# Designing a nanobody against ClpS

The target is the ATP-dependent Clp protease adaptor ClpS from Planctomycetota.

Target sequence: MSDNAQKGSQQVDTRTEVAVATAPAPEQVEPRHLPQYRVILHNDDNNTFEHVILTIIQLTTLNETDAVQRTIEAHETGCALLLVTHKERAELYVEQFQSASLTVTIEPVE

Starting nanobody, numbered sequentially along the chain: QVQLQQSGGGLVQAGGSLRLSCAASGRTFLVFSMGWFRQAPGKEREFVGGIIWYDGGTTYADSVRGRFTISRDDAKATVYLQMNSLKPEDTAVYYCATRSQLEIPRSAERYSIWGQGTQVTVSS

Structure prediction before any mutation:
Amino acid sequence: MSDNAQKGSQQVDTRTEVAVATAPAPEQVEPRHLPQYRVILHNDDNNTFEHVILTIIQLTTLNETDAVQRTIEAHETGCALLLVTHKERAELYVEQFQSASLTVTIEPVE
Amino acid sequence: QVQLQQSGGGLVQAGGSLRLSCAASGRTFLVFSMGWFRQAPGKEREFVGGIIWYDGGTTYADSVRGRFTISRDDAKATVYLQMNSLKPEDTAVYYCATRSQLEIPRSAERYSIWGQGTQVTVSS
């Protein structure tokens, strides 16, 4: 529910939606008071790039190009940021990726 | 899934040149590296060279270094093998292959997706 089904979220943030990443408006747009967490994918020499890429596409909203880029980045540098979200969702990502035999960690933005 | 379609082979005299093509189709975002192999009659498949898709890095077998060049066209999802100064011992069926990794292994069994093969014949 990127934009929590609410009509007319304003502001600041928001209207400009697609290019922006958060709302009250819920939506991924608004600066809410919920603490934000980085969801970080770690390199893995046991899984194929195909598995990693398809898992990212299945579990997140990243498109093919972005999933490929994150997979290569994790391979080259050790890790890659997948997204930022609130704690409960970030924790769910950790569990979902773990079920696919991939290593994801979270950390608070601040 | 990824499929590989080859073209460009044929008959050429020693000293001549040929350019082979290998076009990927399907889920081409899964193409990370491409290897070229060749197989002469009665022999095992032999590594010729390969390319890493995203940065263009190449490597070659010693027997073709300096004579063969691998390049790519990102818009056409196509890899080329330019073969110059051809010798009769270059006669073989040439194959392109890809896998779901960034490395370019020299062993054919490390590749899962193969083109159909293209005959190259170099006459003296």
């Amino acid at each position: 529910m990127s934009d929590n089904a609410q009509k007319g979220s304003q502001q600041v943030d928001t209207r400009t939606e697609v290019a922006v990443a958060t709302a009250p408006a819920p939506e991924q747009v608004e600066p809410r008071h919920l603490p934000q967490y980085r969801v970080i994918l770690h390199n893995d020499d046991n899984n194929t790039f195909e598995h990693v890429i398809l898992t990212i596409i299945q579990l997140t909203t990243l498109n093919e190009t972005d999933a490929v880029q994150r997979t290569i980045e994790a391979h080259e540098t050790g890790c890659a940021l997948l997204l930022v979200t609130h704690k409960e969702r970030a924790e769910l990502y950790v569990e979902q990726f773990q079920s696919a035999s991939l290593t994801v960690t979270i950390e608070p933005v601040e | 899934q990824v499929q590989l379609q080859q073209s460009g082979g044929g008959l050429v005299q020693a000293g001549g040149s040929l350019r082979l093509s290998c076009a990927a189709s399907g889920r081409t975002f899964l193409v990370f590296s491409m290897g070229w192999f060749r197989q002469a009659p009665g022999k095992e498949r032999e590594f010729v060279g390969g390319i890493i898709w995203y940065d263009g890095g190449t490597t070659y077998a010693d027997s073709v270094r300096g004579r063969f060049t691998i390049s790519r066209d990102d818009a056409k999802a196509t890899v080329y093998l330019q073969m110059n100064s051809l010798k009769p011992e270059d006669t073989a069926v040439y194959y392109c292959a890809t896998r779901s990794q960034l490395e370019i292994p020299r062993s054919a069994e490390r590749y899962s997706i193969w083109g159909q093969g293209t005959q190259v014949t170099v006459s003296s």

All structures and binding effects described here are computed predictions, not laboratory measurements.

## The binder's loops and the target's helices

Problem: The binder's Phe29, in CDR1, rests against target Ile53, Leu54, Ile57, Glu64 and Val68, while Gln101, in CDR3, grazes target Thr48. What happens on changing phenylalanine 29 to aspartate and glutamine 101 to serine?

Solution: The pair is predicted to impair binding, so the starting design remains the current lead. The mutant cannot be placed reliably on the target. A charge in a largely hydrophobic patch is a plausible cause, though the two swaps are not separated.

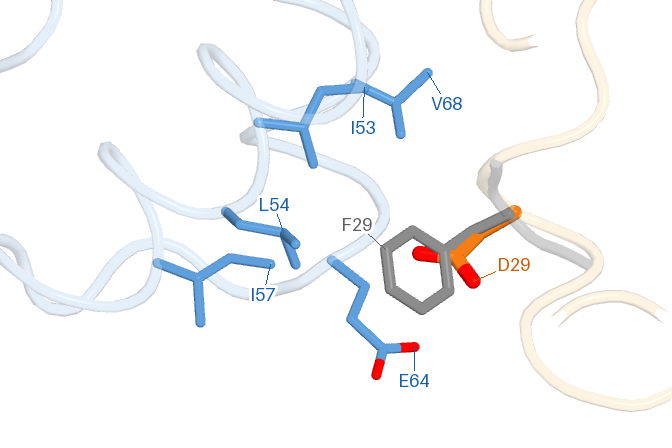
Phenylalanine 29 to aspartate, overlaid on the earlier pose, with the old side chain gray, the new one orange and target Ile53, Leu54, Ile57, Glu64 and Val68 blue. Each close-up shows one of several predicted models, with close polar atoms joined by dashes; a bond that most other predictions lack is treated as absent in the text.

Problem: In CDR3, the binder's Leu102 touches target Phe49 and His75. How does leucine 102 to proline fare?

Solution: The modelled interface improves, and this mutant becomes the current lead. Pro102 keeps only the Phe49 contact, and binder Tyr54 loses its hydrogen bond to target Glu76. However, binder Phe32 now reaches target Glu50, and binder Ser100 and Gln101 settle against target Thr48. Proline restricts the backbone and may hold the loop in a useful shape.

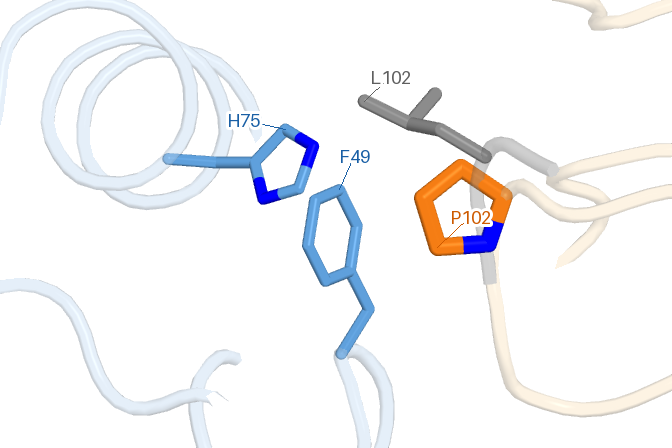
Leucine 102 to proline, beside target Phe49 and His75.

Problem: The binder's Ser33, in CDR1, has no stable target contact, while Tyr54, in CDR2, leans on target Ile72. What comes of serine 33 to alanine with tyrosine 54 to histidine?

Solution: These swaps are expected to hurt and are dropped. His54 keeps the Ile72 contact and hydrogen-bonds to target Glu76, but binder Phe32 and Gln101 lose touch with target Glu50 and Thr48, respectively. Those losses may outweigh the new bond, and either swap could be responsible.

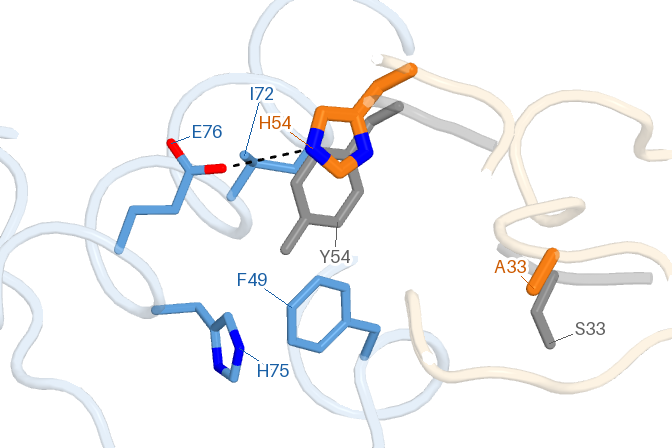
Tyrosine 54 to histidine and serine 33 to alanine, with target Phe49, Ile72, His75 and Glu76.

Problem: Binder Phe29 occupies the patch around target Ile53, Ile57 and Val68, and binder Tyr54 meets target Ile72. What about phenylalanine 29 to tyrosine with tyrosine 54 to leucine?

Solution: The modelled interface deteriorates sharply, and the current lead stands. No dependable bound arrangement emerges. Burying a hydroxyl among hydrophobic side chains could be costly, as could losing the polar ring at position 54.

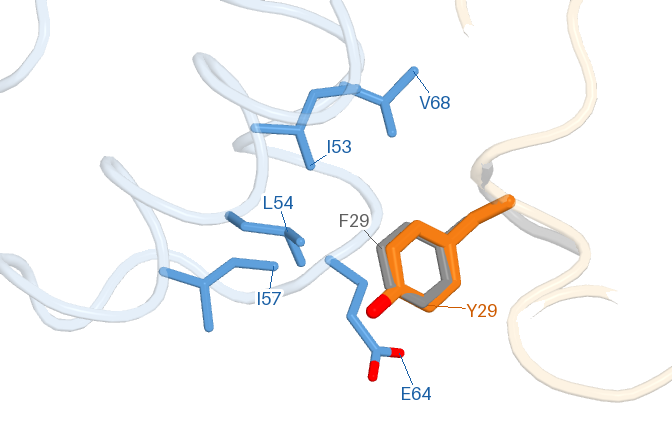
Phenylalanine 29 to tyrosine, among target Ile53, Leu54, Ile57, Glu64 and Val68.

Problem: Binder Tyr54 and Pro102 contact target Ile72 and Phe49, respectively. How does the design respond to tyrosine 54 to histidine with proline 102 to glutamine?

Solution: This mutant is predicted to impair binding severely and is set aside. Its position on the target is uncertain. Glutamine may give up both the rigidity of proline and its nonpolar contact with Phe49, although that swap is not tested alone.

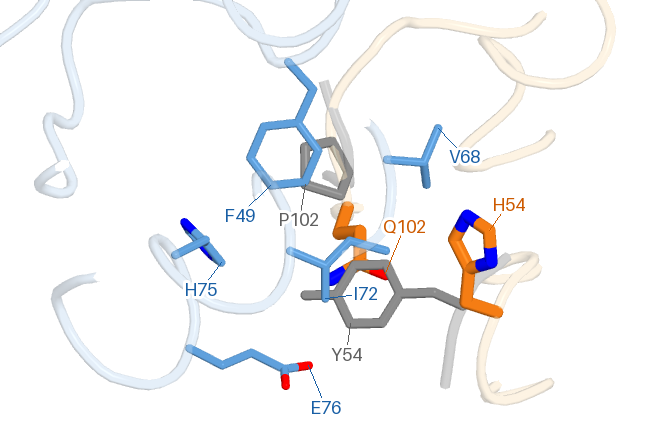
Tyrosine 54 to histidine and proline 102 to glutamine, near target Phe49, Ile72, His75 and Glu76.

## CDR1 and the helix bearing target Phe49

Problem: The binder's Phe32, in CDR1, lies against target Phe49, Glu50 and Ile53. What does phenylalanine 32 to isoleucine do?

Solution: The swap is expected to help and is carried forward. Ile32 touches only Phe49, and binder Ser100 loses its contact with target Thr48, so the contacts alone do not explain the gain. A smaller aliphatic side chain may fit more comfortably beside the target's ring.

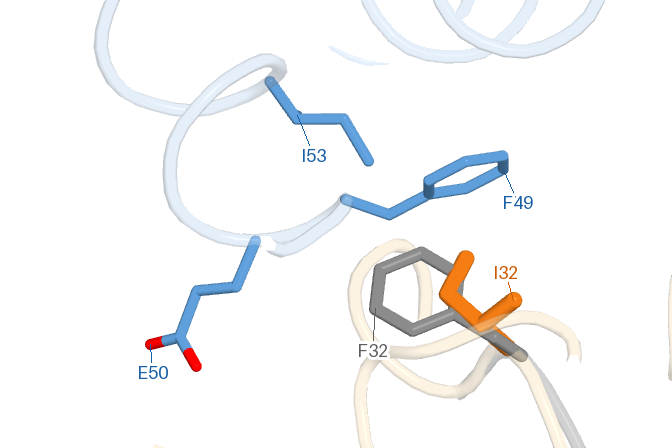
Phenylalanine 32 to isoleucine, beside target Phe49, Glu50 and Ile53.

Problem: Binder Leu30, in CDR1, now contacts target Glu50, Ile53 and Leu54. Binder Ser100, in CDR3, touches Glu50 and shares a backbone-to-backbone hydrogen bond with target Phe49. What follows from leucine 30 to phenylalanine with serine 100 to tryptophan?

Solution: Predicted binding is greatly impaired, and neither swap is kept. No trustworthy complex is obtained. Two larger rings may crowd the surface around Glu50.

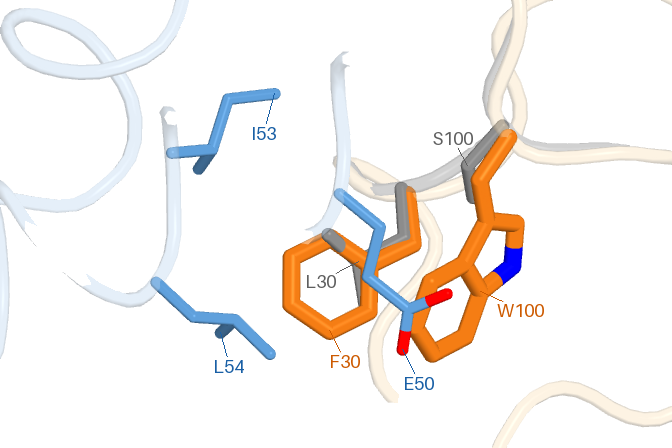
Leucine 30 to phenylalanine and serine 100 to tryptophan, overlaid on the earlier pose with target Glu50, Ile53 and Leu54.

Problem: Binder Phe29 still covers the patch around target Ile57, and binder Ile32 meets target Phe49. What is the effect of phenylalanine 29 to aspartate with isoleucine 32 to histidine?

Solution: Together they are expected to hurt badly, leaving the current lead in place. The mutant finds no convincing placement, probably because two hydrophobic contact residues become charged or polar at once.

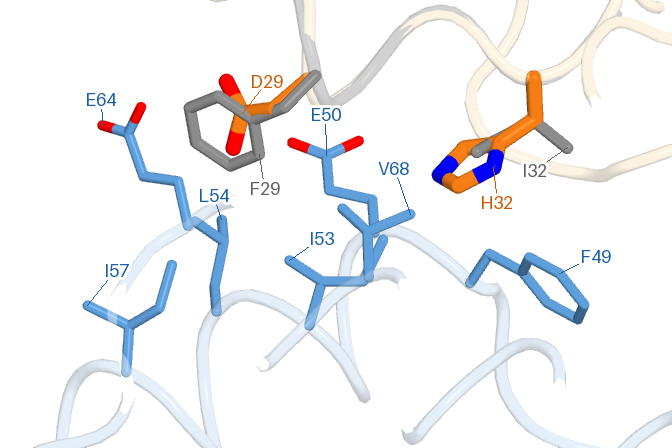
Phenylalanine 29 to aspartate and isoleucine 32 to histidine, overlaid on the earlier pose with target Phe49, Ile53, Ile57 and Val68.

## CDR2, CDR3 and the target's glutamates

Problem: Binder Leu30 lies along target Glu50, Ile53 and Leu54. Binder Tyr54 touches target Ile72 and, in the current lead, again hydrogen-bonds to target Glu76. How do leucine 30 to histidine and tyrosine 54 to isoleucine fare together?

Solution: The modelled interface deteriorates greatly, and both swaps are discarded. New contacts cannot be assigned reliably. Isoleucine has no side-chain donor for Glu76, and histidine may suit the hydrophobic surface less well than leucine.

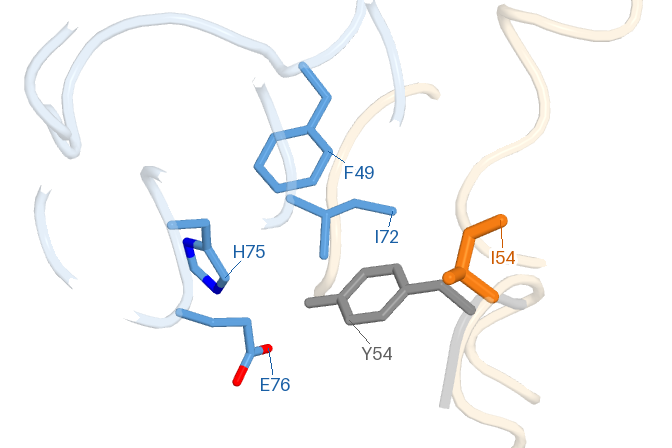
Tyrosine 54 to isoleucine, overlaid on the earlier pose with target Phe49, Ile72, His75 and Glu76.

Problem: Binder Tyr54 engages target Ile72 and Glu76, while binder Gln101 rests on target Thr48. What happens with tyrosine 54 to histidine and glutamine 101 to glutamate?

Solution: The pair is predicted to improve binding and joins the current lead. His54 preserves the Ile72 contact and the Glu76 hydrogen bond. Glu101 touches target Thr48 and Phe49 and hydrogen-bonds to the Phe49 backbone, while binder Ser100 loses its own bond there. Glutamate may suit an exposed backbone amide at the start of the helix, but neither swap can be credited alone.

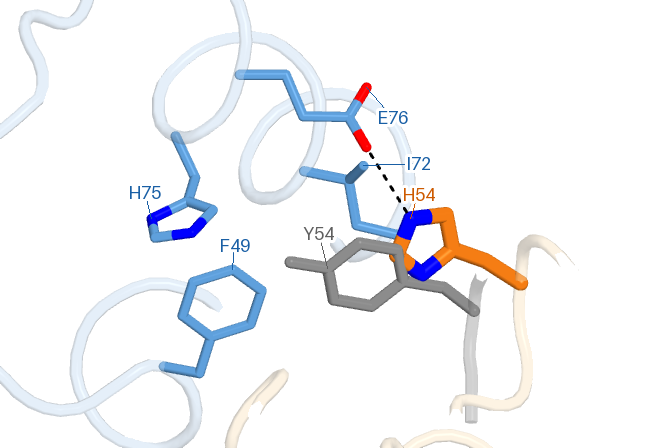
Tyrosine 54 to histidine, with target Phe49, Ile72, His75 and Glu76.

Problem: Binder Leu30 now touches target Glu50 and Ile53, and binder Ser100 also meets Glu50. What results from leucine 30 to arginine with serine 100 to histidine?

Solution: This combination is expected to hurt severely and is not retained. Its binding geometry is unresolved. Although arginine could in principle pair with Glu50, it may be a poor substitute for leucine against Ile53.

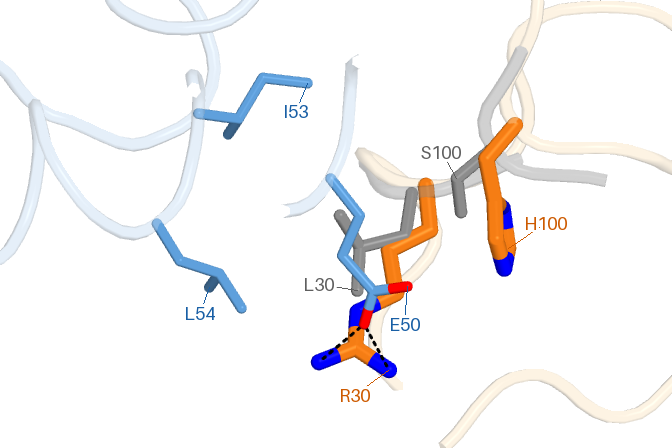
Leucine 30 to arginine and serine 100 to histidine, near target Glu50, Ile53 and Leu54.

Problem: Binder Ser100 contacts target Glu50, and binder Pro102 now touches target Phe49 and His75. What about serine 100 to histidine with proline 102 to isoleucine?

Solution: Predicted binding is essentially unchanged, so the current lead stays. His100 keeps the Glu50 contact, and Ile102 touches only Phe49. Histidine seems tolerable here, which suggests that arginine was the greater burden in the previous mutant.

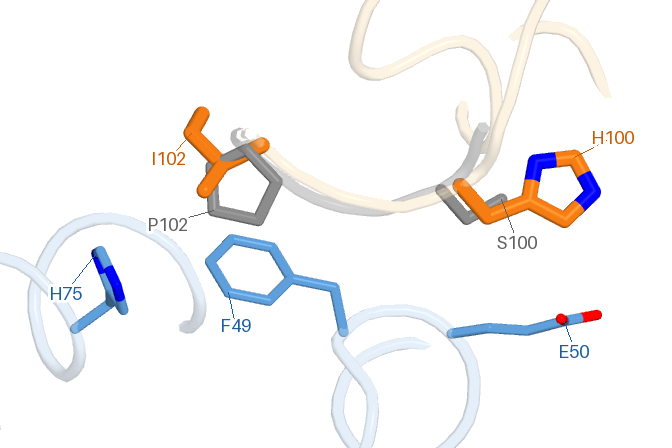
Proline 102 to isoleucine and serine 100 to histidine, beside target Phe49, Glu50 and His75.

## The surface around target Phe49, Glu50 and Ile53

Problem: In the binder's CDR1, Ile32 touches target Phe49, while Met34 makes no lasting target contact. What do isoleucine 32 to leucine and methionine 34 to valine do?

Solution: The modelled interface improves, and the current lead takes on both swaps. Leu32 still meets Phe49, Val34 has no consistent target partner, and binder Pro102 loses contact with target His75. These contacts do not account for the gain, which may reflect a subtler fit or better support for the loop.

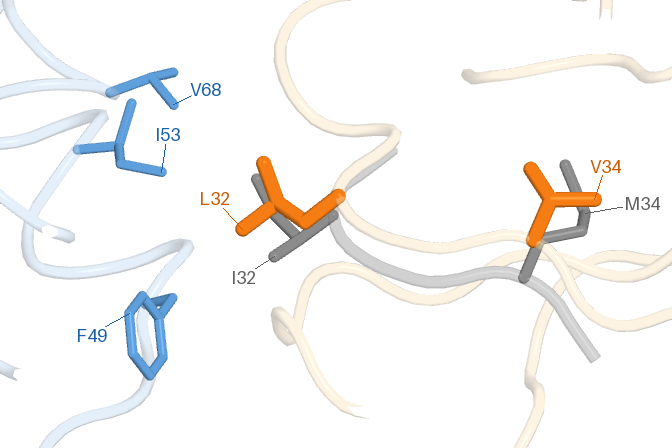
Isoleucine 32 to leucine and methionine 34 to valine, with target Phe49, Ile53 and Val68.

Problem: Binder Ser100 now only brushes target Phe49 and Glu50. How does serine 100 to aspartate fare?

Solution: The swap is predicted to impair binding, and serine stays. Asp100 puts a negative charge close to that of Glu50, making repulsion the likely reason.

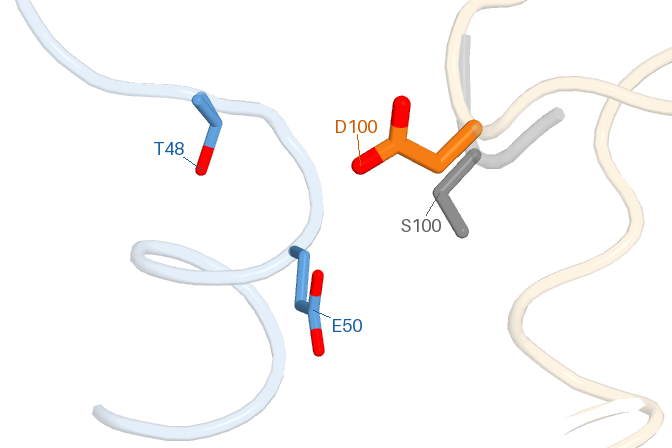
Serine 100 to aspartate, near target Thr48 and Glu50.

Problem: Binder Leu30 sits against target Glu50 and Ile53, and binder Leu32 against target Phe49. What comes of leucine 30 to proline with leucine 32 to phenylalanine?

Solution: The modelled interface deteriorates steeply, and the mutant is dropped. It has no well-defined place on the target. Proline may distort CDR1, while phenylalanine restores a ring that was less favorable at position 32 earlier.

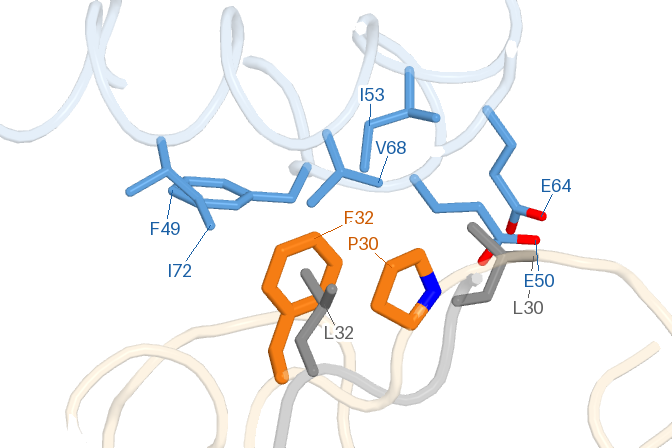
Leucine 32 to phenylalanine and leucine 30 to proline, with target Phe49, Glu50, Ile53 and Val68.

Problem: Binder Leu30 contacts target Glu50 and Ile53, and binder Glu101 now rests on target Phe49. What is the effect of leucine 30 to phenylalanine with glutamate 101 to glutamine?

Solution: The pair is expected to hurt greatly, so the current lead holds. Gln101 stays on Phe49, and binder Ser100 gains packing and a hydrogen bond with Glu50. Phe30 keeps leucine's partners and adds target Leu54, which binder Phe29 loses. The new ring may nudge its neighbor out of place.

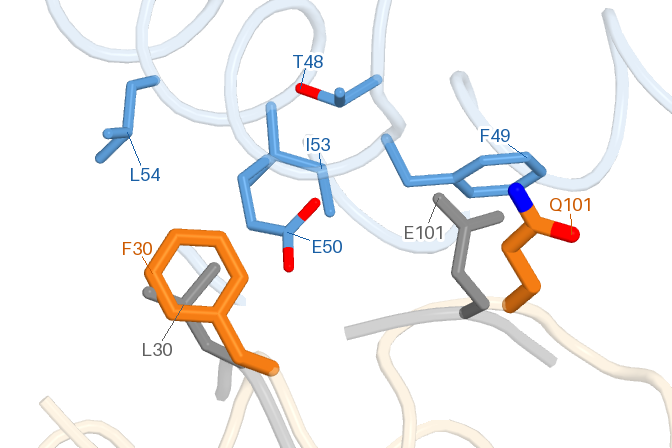
Leucine 30 to phenylalanine and glutamate 101 to glutamine, with target Thr48, Phe49, Glu50, Ile53 and Leu54.

Problem: In CDR1, binder Arg27 skims target Leu54, while binder Leu30 meets target Glu50 and Ile53. What happens with arginine 27 to tyrosine and leucine 30 to phenylalanine?

Solution: These swaps are predicted to impair binding severely, and neither is kept. Tyr27 makes no persistent target contact. Again Phe30 gains Leu54, binder Phe29 loses it, and binder Ser100 touches and hydrogen-bonds to Glu50. The repeated pattern suggests that a ring at position 30 disturbs Phe29, although that swap is never made alone.

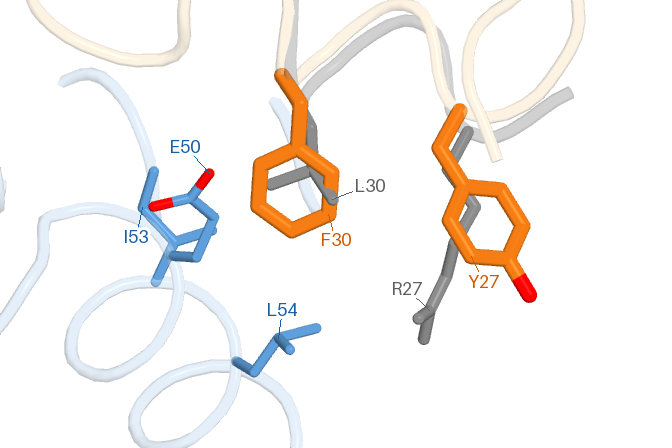
Leucine 30 to phenylalanine and arginine 27 to tyrosine, beside target Glu50, Ile53 and Leu54.

## The whole interface

The best design overall carries phenylalanine 32 to leucine, methionine 34 to valine, tyrosine 54 to histidine, glutamine 101 to glutamate and leucine 102 to proline. Its interface is modelled with confidence, and its predicted binding is far better than that of the starting design.

Final sequence: QVQLQQSGGGLVQAGGSLRLSCAASGRTFLVLSVGWFRQAPGKEREFVGGIIWHDGGTTYADSVRGRFTISRDDAKATVYLQMNSLKPEDTAVYYCATRSEPEIPRSAERYSIWGQGTQVTVSS

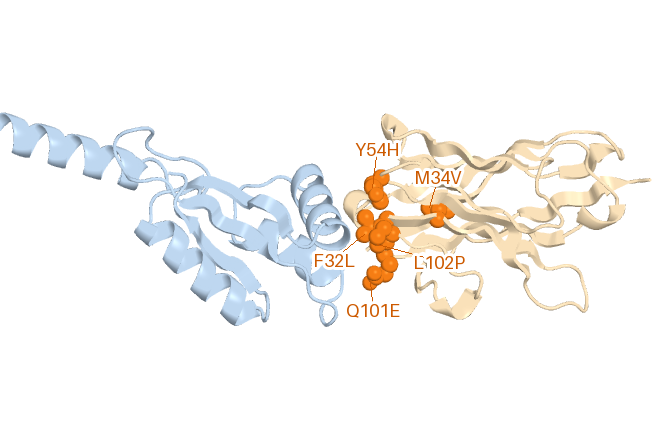
The final complex, with the target pale blue, the binder pale orange and the side chains that differ from the start as orange spheres.

The predictions favor a hydrophobic CDR1 with closely fitted side chains. Binder Phe29 covers target Ile53, Leu54, Ile57, Glu64 and Val68, and binder Leu30 lies against target Glu50 and Ile53. At binder position 32, aliphatic isoleucine or leucine is preferred to phenylalanine beside target Phe49.

At binder position 54, they favor a ring that can touch target Ile72 and donate a hydrogen bond to target Glu76, as histidine and tyrosine do. In CDR3, binder Glu101 and Pro102 both rest on target Phe49. Proline is predicted to help by itself, whereas binder His54, Glu101, Leu32 and Val34 are supported only as members of pairs.

The predictions argue against aspartate at binder position 100, next to target Glu50. With less certainty, since the evidence comes from paired swaps, they also discourage aspartate or tyrosine at binder position 29, an aliphatic side chain at 54, and phenylalanine, histidine, arginine or proline in place of the binder's Leu30.